Designing a nanobody against a Methanocella transcriptional regulator

The target is a transcriptional regulator from the archaeon Methanocella, possibly just one domain of it. Its sequence is: MAEATVEELAGYVSGSVKRKQIVDVLNKNGSETFEALGKLTRTPRNMLEKVLKDMLEKGVIKKQNDAYALTENGVAVVNVLHSMR

The starting binder is a nanobody, numbered sequentially along its chain: QVQLQESGGGLVMTGGSLRLSCAVSGRTDGGFVVAWFRQAPGKEREFVSGMFWAGGNTYSADSVKDRFTISRDKTKNTVYLQMNSLKPEDTAVYYCAAFLLGKLVRISRPEDYDYWGQGTQVTVSS

Predicted complex (target, then binder):
């Protein structure tokens, strides 16, 4: 089993409108609570819970207290996606 | 092939300031990270501060985050480390290091950096 790469994580993020929206919000704002993410991305609670859980497991985001932020690899993904434009 | 050249080291008194420069040249397409590491005699290299070149996102070790600031000038392809409120324990050889984005990032892990400068000595006296 090969280790994940930043390019593979970038494909994971860019392959979902909601994952991309969440990543962009966290990159711009630094960190946001669950409720704020729901408002800023206009994402229903049920969907947001599932998306965030998956993104946590992929190592793109981290949770500290009641806020979410990008991990180092989440930031790397943003940098790769932006360098591709 | 990325090449890194540090400059700006020297002798400074406790409480003083110093700015290190790291000139970056070579192939840097695909994004990259540049970081400063330091090594005092008898100690392992330790992460000081690093940044993602394209987005400008920065990271610093807790021991220096209130005193040191990493930055870059894209027109000069240069990364800087502004060191304020220097202490004798900051005395070390400071290295600029880089890696191209590819494998998952562990920005503070020196083993993941592929390119290293030759180092510049910083000495902080009482």

The site is mostly helical, taking in the target's N-terminal stretch around Val6 and the helix face from Glu72 to Val80. The nanobody meets it with its CDR2 and CDR3 loops. All structures and outcomes here are computed, and none has been tested by experiment. Each design makes its swaps in the incumbent, the best nanobody so far, and is compared with it.

Does Asn57Met + Tyr59Ile + Leu101Glu cost any binding? Yes, predicted binding falls sharply, and no reliable complex emerges. In CDR2, Asn57 hydrogen-bonds to the target's Asn79 and Tyr59 rests on its Glu72, while CDR3's Leu101 touches its Val80. Methionine gives up the amide and glutamate puts a charge beside a hydrophobic residue, but the swaps cannot be judged separately.

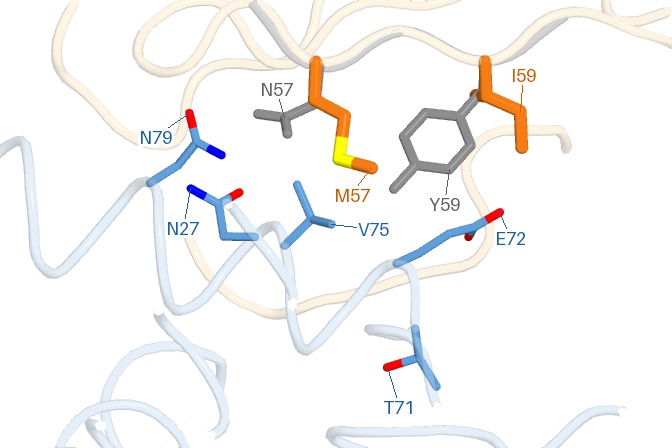
Asn57Met and Tyr59Ile, laid onto the earlier pose near the target's Glu72, Val75 and Asn79, with old side chains gray, new ones orange and target residues blue. In every panel, a dashed line is a polar contact in that particular model; the description keeps to bonds found in a majority of the models.

After Phe52Gln + Gly55Ala + Leu104Phe, does binding go down? Yes, the prediction drops steeply and the pose becomes uncertain. CDR2's Phe52 covers the target's Val75, Ala76 and Asn79, and the Gly55 backbone bonds to that asparagine. CDR3's Leu104 nestles among the target's Ala4, Thr5, Val6, Leu9 and Asn73. Lost hydrophobic cover or added bulk could be responsible.

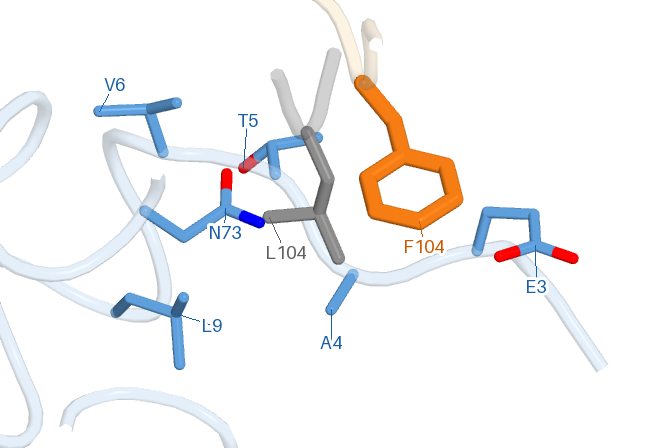
Leu104Phe, laid onto the earlier pose near the target's Val6, Leu9 and Asn73.

Does Gly31Arg hurt or help? It helps greatly in the prediction and becomes the incumbent. Gly31 in CDR1 has no steady contact, whereas arginine's long side chain lies against the target's Val80 and Ser83, probably extending the interface along the helix. The binder's Val105 also gains contact with the target's Glu72.

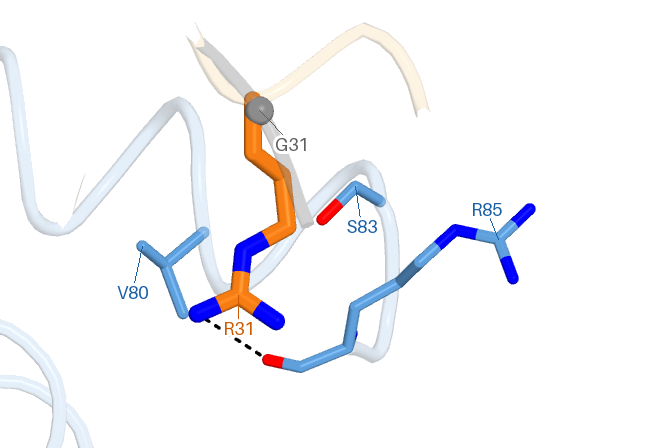
Gly31Arg with the target's Val80, Ser83 and Arg85.

Is there a price for Ala54Val + Gly102Val + Ile107Asp? Yes, a heavy predicted one, with no dependable pose. CDR2's Ala54 only grazes the target's Asn79. In CDR3, Gly102 bonds backbone to backbone with the target's Val6, and Ile107 both rests on its Glu72 and bonds to it through the backbone. Valine may restrict the loop, and aspartate may repel the glutamate, but neither is tested alone.

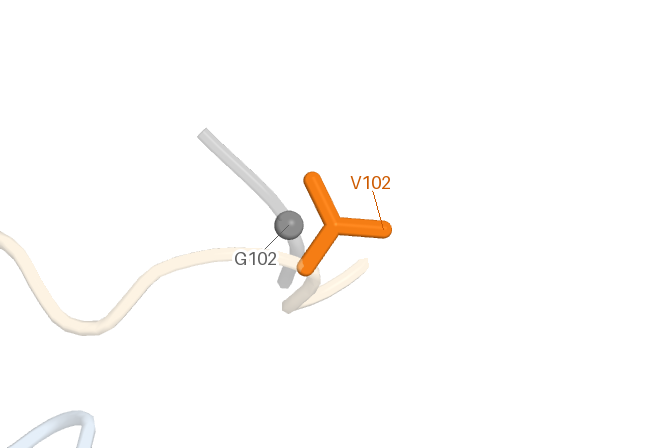
Gly102Val, laid onto the earlier pose, with no target residue close enough to draw.

Does binding drop with Leu104Trp? Yes, predicted binding drops a long way, and the nanobody has no convincing placement. Leucine fits between the target's N-terminal residues and Asn73, a space that seems too tight for tryptophan's double ring.

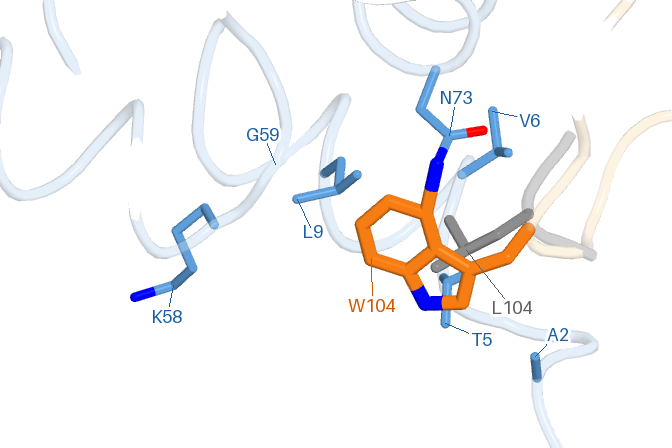
Leu104Trp with the target's Thr5, Val6, Leu9 and Asn73.

Is Gly55Gln + Tyr59His + Val105Tyr a help or a hindrance? It is a severe hindrance in the model, which settles on no pose. The swaps disturb Gly55 at the target's Asn79, Tyr59 at its Glu72, and CDR3's Val105, which touches Glu72 and bonds through its backbone to the target's Asn73. Which change matters most is unclear.

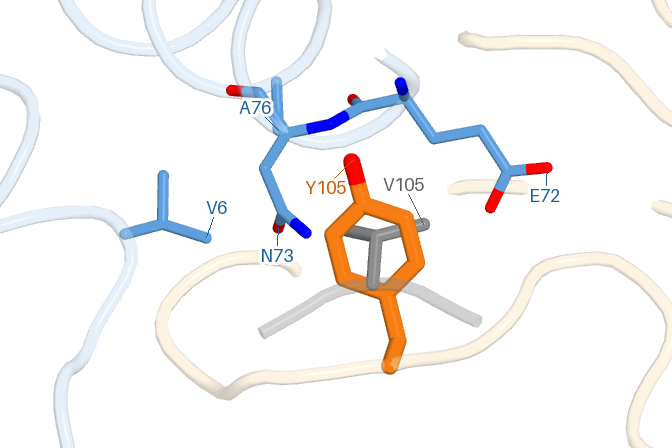
Val105Tyr, laid onto the earlier pose near the target's Glu72, Asn73 and Ala76.

Does Ile107Asn cost anything? Yes, much of the predicted binding goes, along with any trustworthy pose. Asparagine could in principle keep the backbone bond to the target's Glu72, so the loss suggests that isoleucine's hydrophobic side chain matters, perhaps by covering the glutamate's carbon stem.

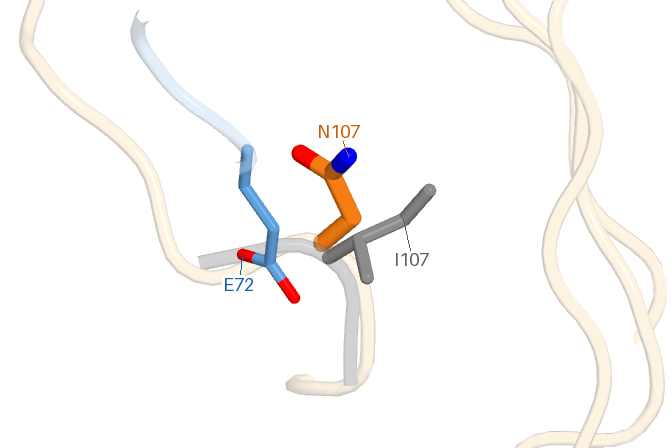
Ile107Asn beside the target's Glu72.

Does binding weaken after Phe52Leu? Yes, the computed loss is large. Leucine still touches the target's Val75 and Ala76 but misses Asn79. The binder's Asn57 also loses a hydrogen bond to the target's Asn27, and its Leu104 leaves the target's Leu9. The broad ring apparently helps seat the whole nanobody.

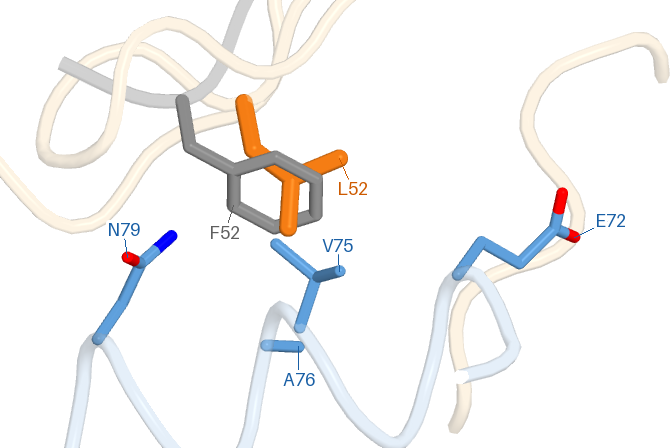
Phe52Leu with the target's Val75, Ala76 and Asn79.

Does Leu101Phe help or hurt? It hurts predicted binding badly. The incumbent's leucine only brushes the target's Ala76, Asn79 and Val80, and phenylalanine presses on them properly. Yet the binder's Asn57 loses its bonds to the target's Asn27 and Asn79, and its Val105 leaves Glu72. The ring seems to gain its contacts at the expense of others.

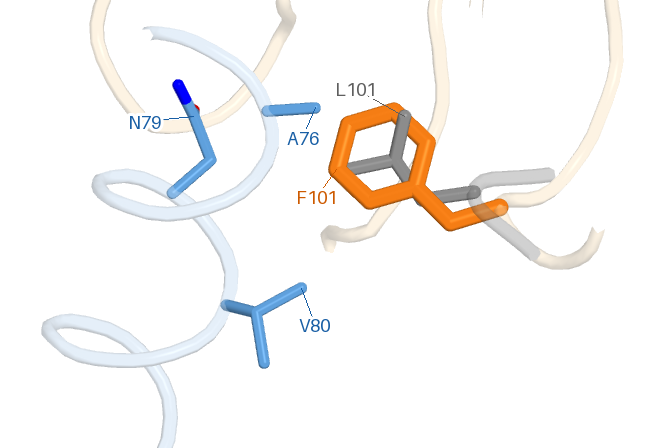
Leu101Phe with the target's Ala76, Asn79 and Val80.

Is any binding lost with Ile107Lys? Yes, a great deal is predicted to be lost, and the complex is no longer well defined. A positive charge beside the target's Glu72 looks attractive, but lysine fares as poorly as asparagine. This again points to a need for isoleucine's compact hydrophobic shape.

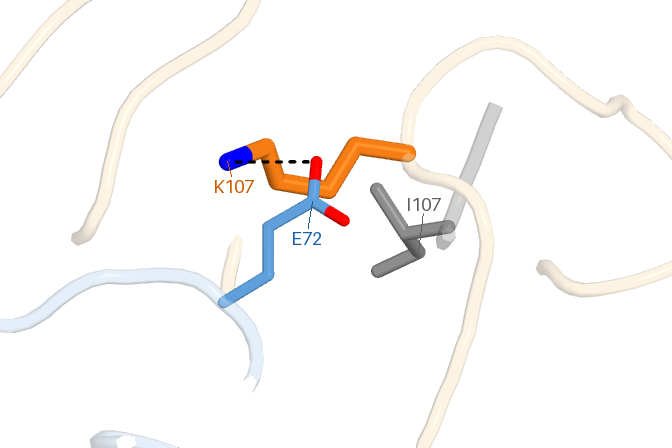
Ile107Lys beside the target's Glu72.

With Tyr59Phe + Leu101Phe + Val105Leu, does binding go down? Yes, it is predicted to weaken. Phe59 keeps the target's Glu72 and adds Val75, while Phe101 again presses on its Ala76, Asn79 and Val80. Leu105 retains the backbone bond to the target's Asn73 but trades Glu72 for Ala76. The loss is smaller than with Leu101Phe alone, so the other swaps may partly compensate.

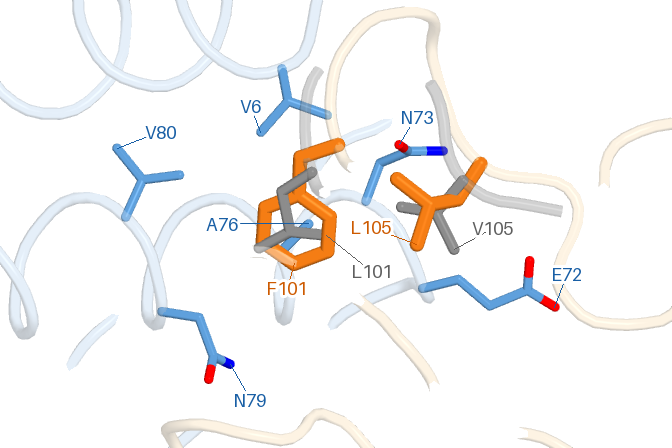
Val105Leu and Leu101Phe with the target's Asn73, Ala76, Asn79 and Val80.

Does Phe52Val do harm or good? It does great harm in the prediction, leaving no credible pose. Valine is shorter even than leucine and probably cannot span the target's Val75, Ala76 and Asn79. Being hydrophobic appears insufficient here.

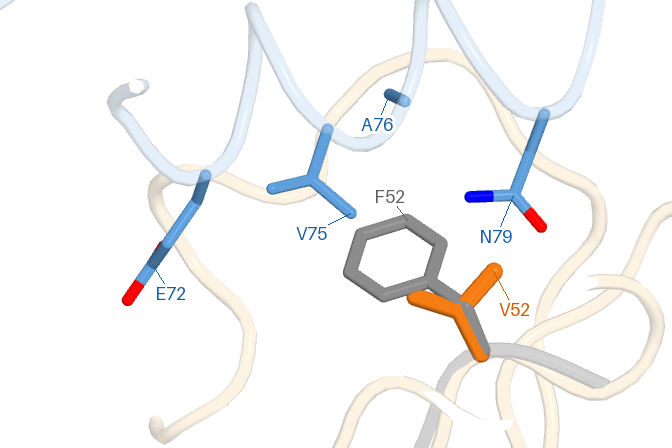
Phe52Val, laid onto the earlier pose near the target's Val75, Ala76 and Asn79.

Does Asp29Tyr + Leu101Tyr + Ile107Leu come at a cost? Yes, a large one in computed binding. CDR1 position 29 makes no steady contact either way, and Leu107 keeps isoleucine's contacts with the target's Glu72. Tyr101 lies against the target's Val6 and Ala76, and the binder's Arg31 gains the target's Glu7, but Gly55 loses its backbone bond to Asn79. A ring at 101 is again a suspect, though unproven here.

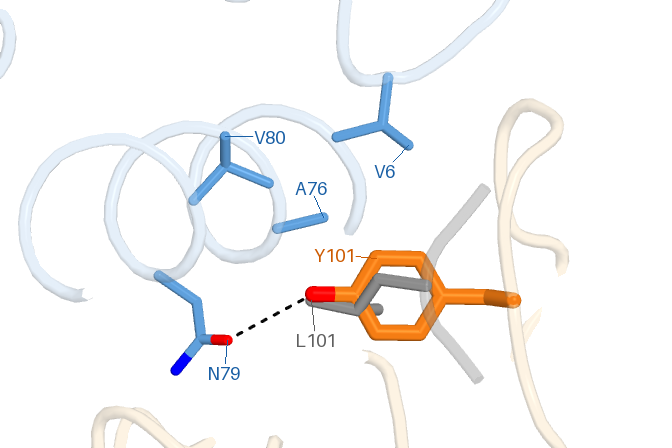
Leu101Tyr with the target's Val6, Ala76, Asn79 and Val80.

Does binding fall after Arg31Ser? Yes, the prediction is plainly weaker. Serine hydrogen-bonds to the target's Ser83 but gives up arginine's packing there and on Val80, and the binder's Val105 slips off the target's Glu72. Reach seems more valuable here than a short polar link.

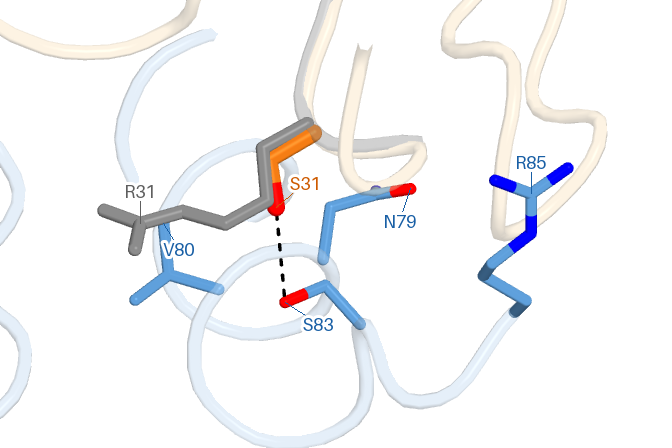
Arg31Ser with the target's Val80 and Ser83.

Does Arg31Ile + Leu104Val + Arg106Thr hurt or help? It hurts predicted binding severely, and the pose is unresolved. The swaps shorten Arg31 over the target's Val80 and Ser83, Leu104 at its N-terminal stretch, and CDR3's Arg106, which just skims its Glu72. No single swap can take the blame.

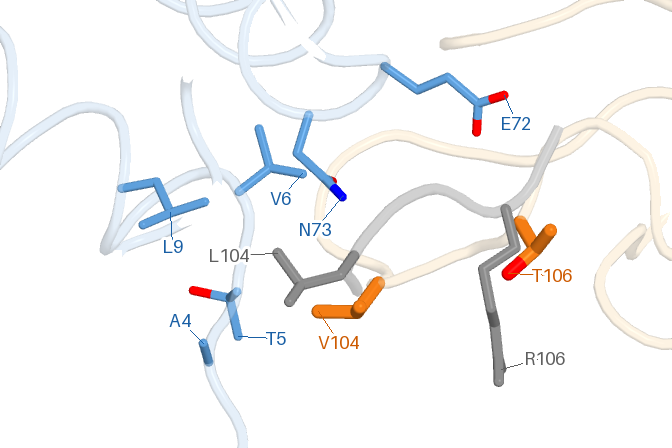
Leu104Val and Arg106Thr, laid onto the earlier pose near the target's Val6, Glu72 and Asn73.

Does Gly55Leu cost any binding? No, it gains predicted binding and becomes the incumbent. The backbone bond to the target's Asn79 survives, while the new side chain lies across its Val78, Asn79 and His82. The binder's Ala54 also settles against Asn79. Leucine probably covers surface that glycine leaves bare, and the earlier losses involving this position evidently do not mean it requires glycine.

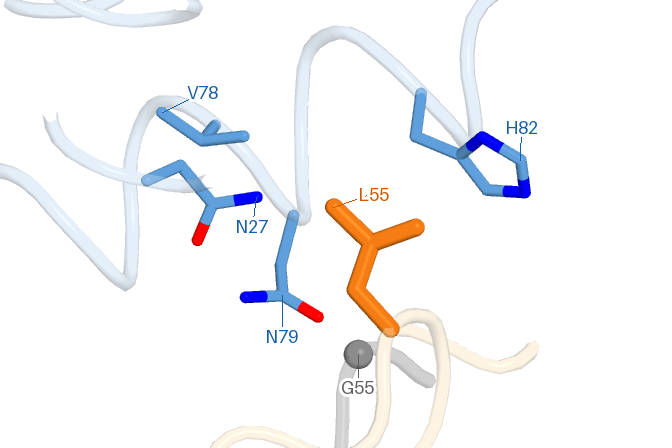
Gly55Leu with the target's Val78, Asn79 and His82.

After Tyr59Phe + Phe99Met + Leu104Val, does binding go down? No, predicted binding goes up, and this design becomes the incumbent. Phe59 adds the target's Val75 to its Glu72 contact, and CDR3 position 99 still has no steady contact. Val104 leaves the target's Ala4, Thr5, Val6 and Asn73 for Glu3. The binder's Arg106 forms a salt bridge with that Glu3, Gly102 adds a backbone bond to the target's Glu7, and Leu101 firms up against its Ala76, although Val105 leaves Glu72. The N-terminal contact seems to rearrange, but the credit belongs to the swaps together.

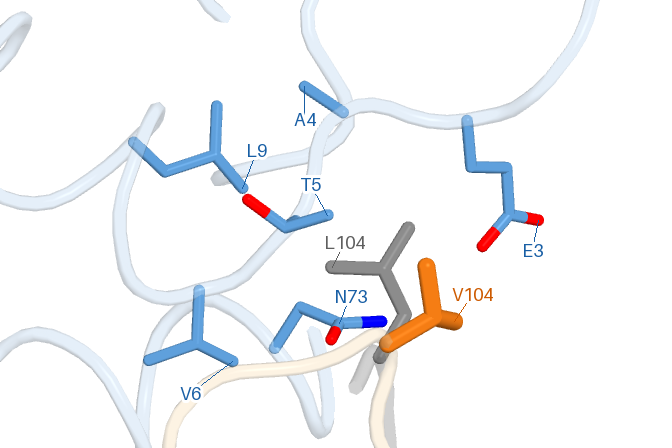
Leu104Val with the target's Glu3, Ala4, Thr5, Val6 and Asn73.

Does Leu101Thr help or hinder? It hinders, with a clear predicted loss. Leucine rests on the target's Ala76 and Val80, whereas threonine only grazes its Val6 and Val80. The binder's Arg31 loses the target's Ser83, and Gly102 loses its bond to Val6. Threonine is probably too small and polar for this spot.

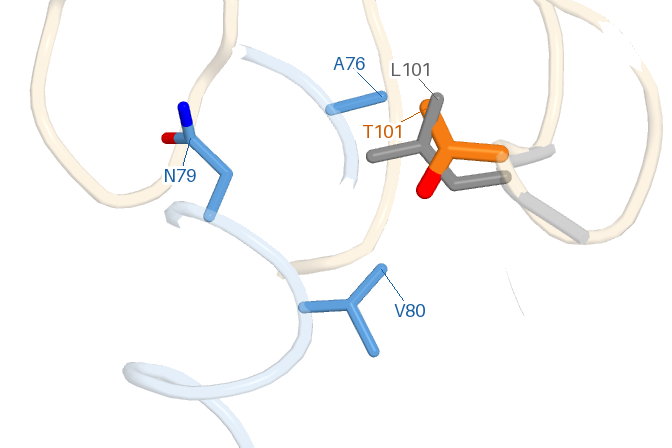
Leu101Thr with the target's Ala76, Asn79 and Val80.

Is there a penalty for Arg106Ser? Yes, the predicted penalty is large. The salt bridge to the target's Glu3 disappears, serine scarcely reaches its Glu72, and the binder's Phe59 loses Glu72 too. Arginine's length and charge appear to anchor this arrangement.

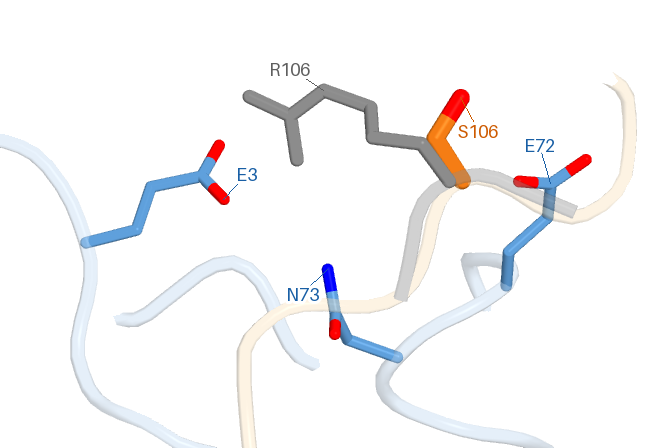
Arg106Ser with the target's Glu3, Glu72 and Asn73.

The best design overall carries Gly31Arg + Gly55Leu + Tyr59Phe + Phe99Met + Leu104Val. It is predicted to bind far better than the start, with a confidently modelled interface: QVQLQESGGGLVMTGGSLRLSCAVSGRTDGRFVVAWFRQAPGKEREFVSGMFWALGNTFSADSVKDRFTISRDKTKNTVYLQMNSLKPEDTAVYYCAAMLLGKVVRISRPEDYDYWGQGTQVTVSS

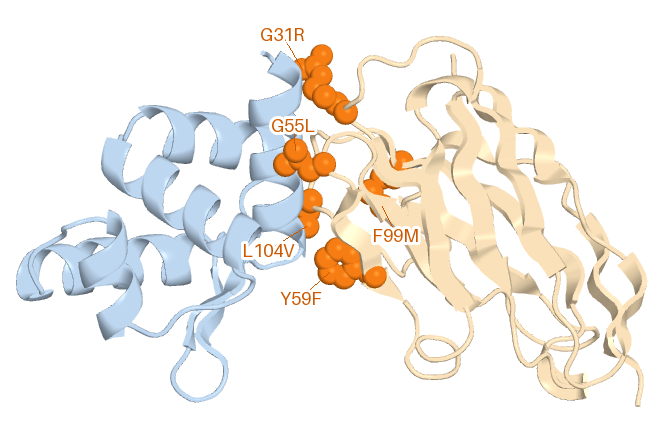
The final complex, with the target pale blue, the binder pale orange and side chains that differ from the start as orange spheres.

What does this target want from a binder? Along its helix from Glu72 to Ser83, the predictions favor well-fitted packing: phenylalanine at binder position 52, leucine at 55 and 101, isoleucine at 107 and a long arginine at 31. They favor keeping Asn57's hydrogen bonds to the target's Asn27 and Asn79, and the backbone bonds from binder positions 55, 102, 105 and 107. At the target's N-terminus they favor Arg106 paired with Glu3. The binder's Phe59, Met99 and Val104 are supported only as a set.

The predictions disfavor smaller side chains at binder positions 31, 52 and 106, polar or charged ones at 107, tryptophan at 104, and either a ring or threonine at 101. Added contact tends to pay in these models when the existing hydrogen bonds survive.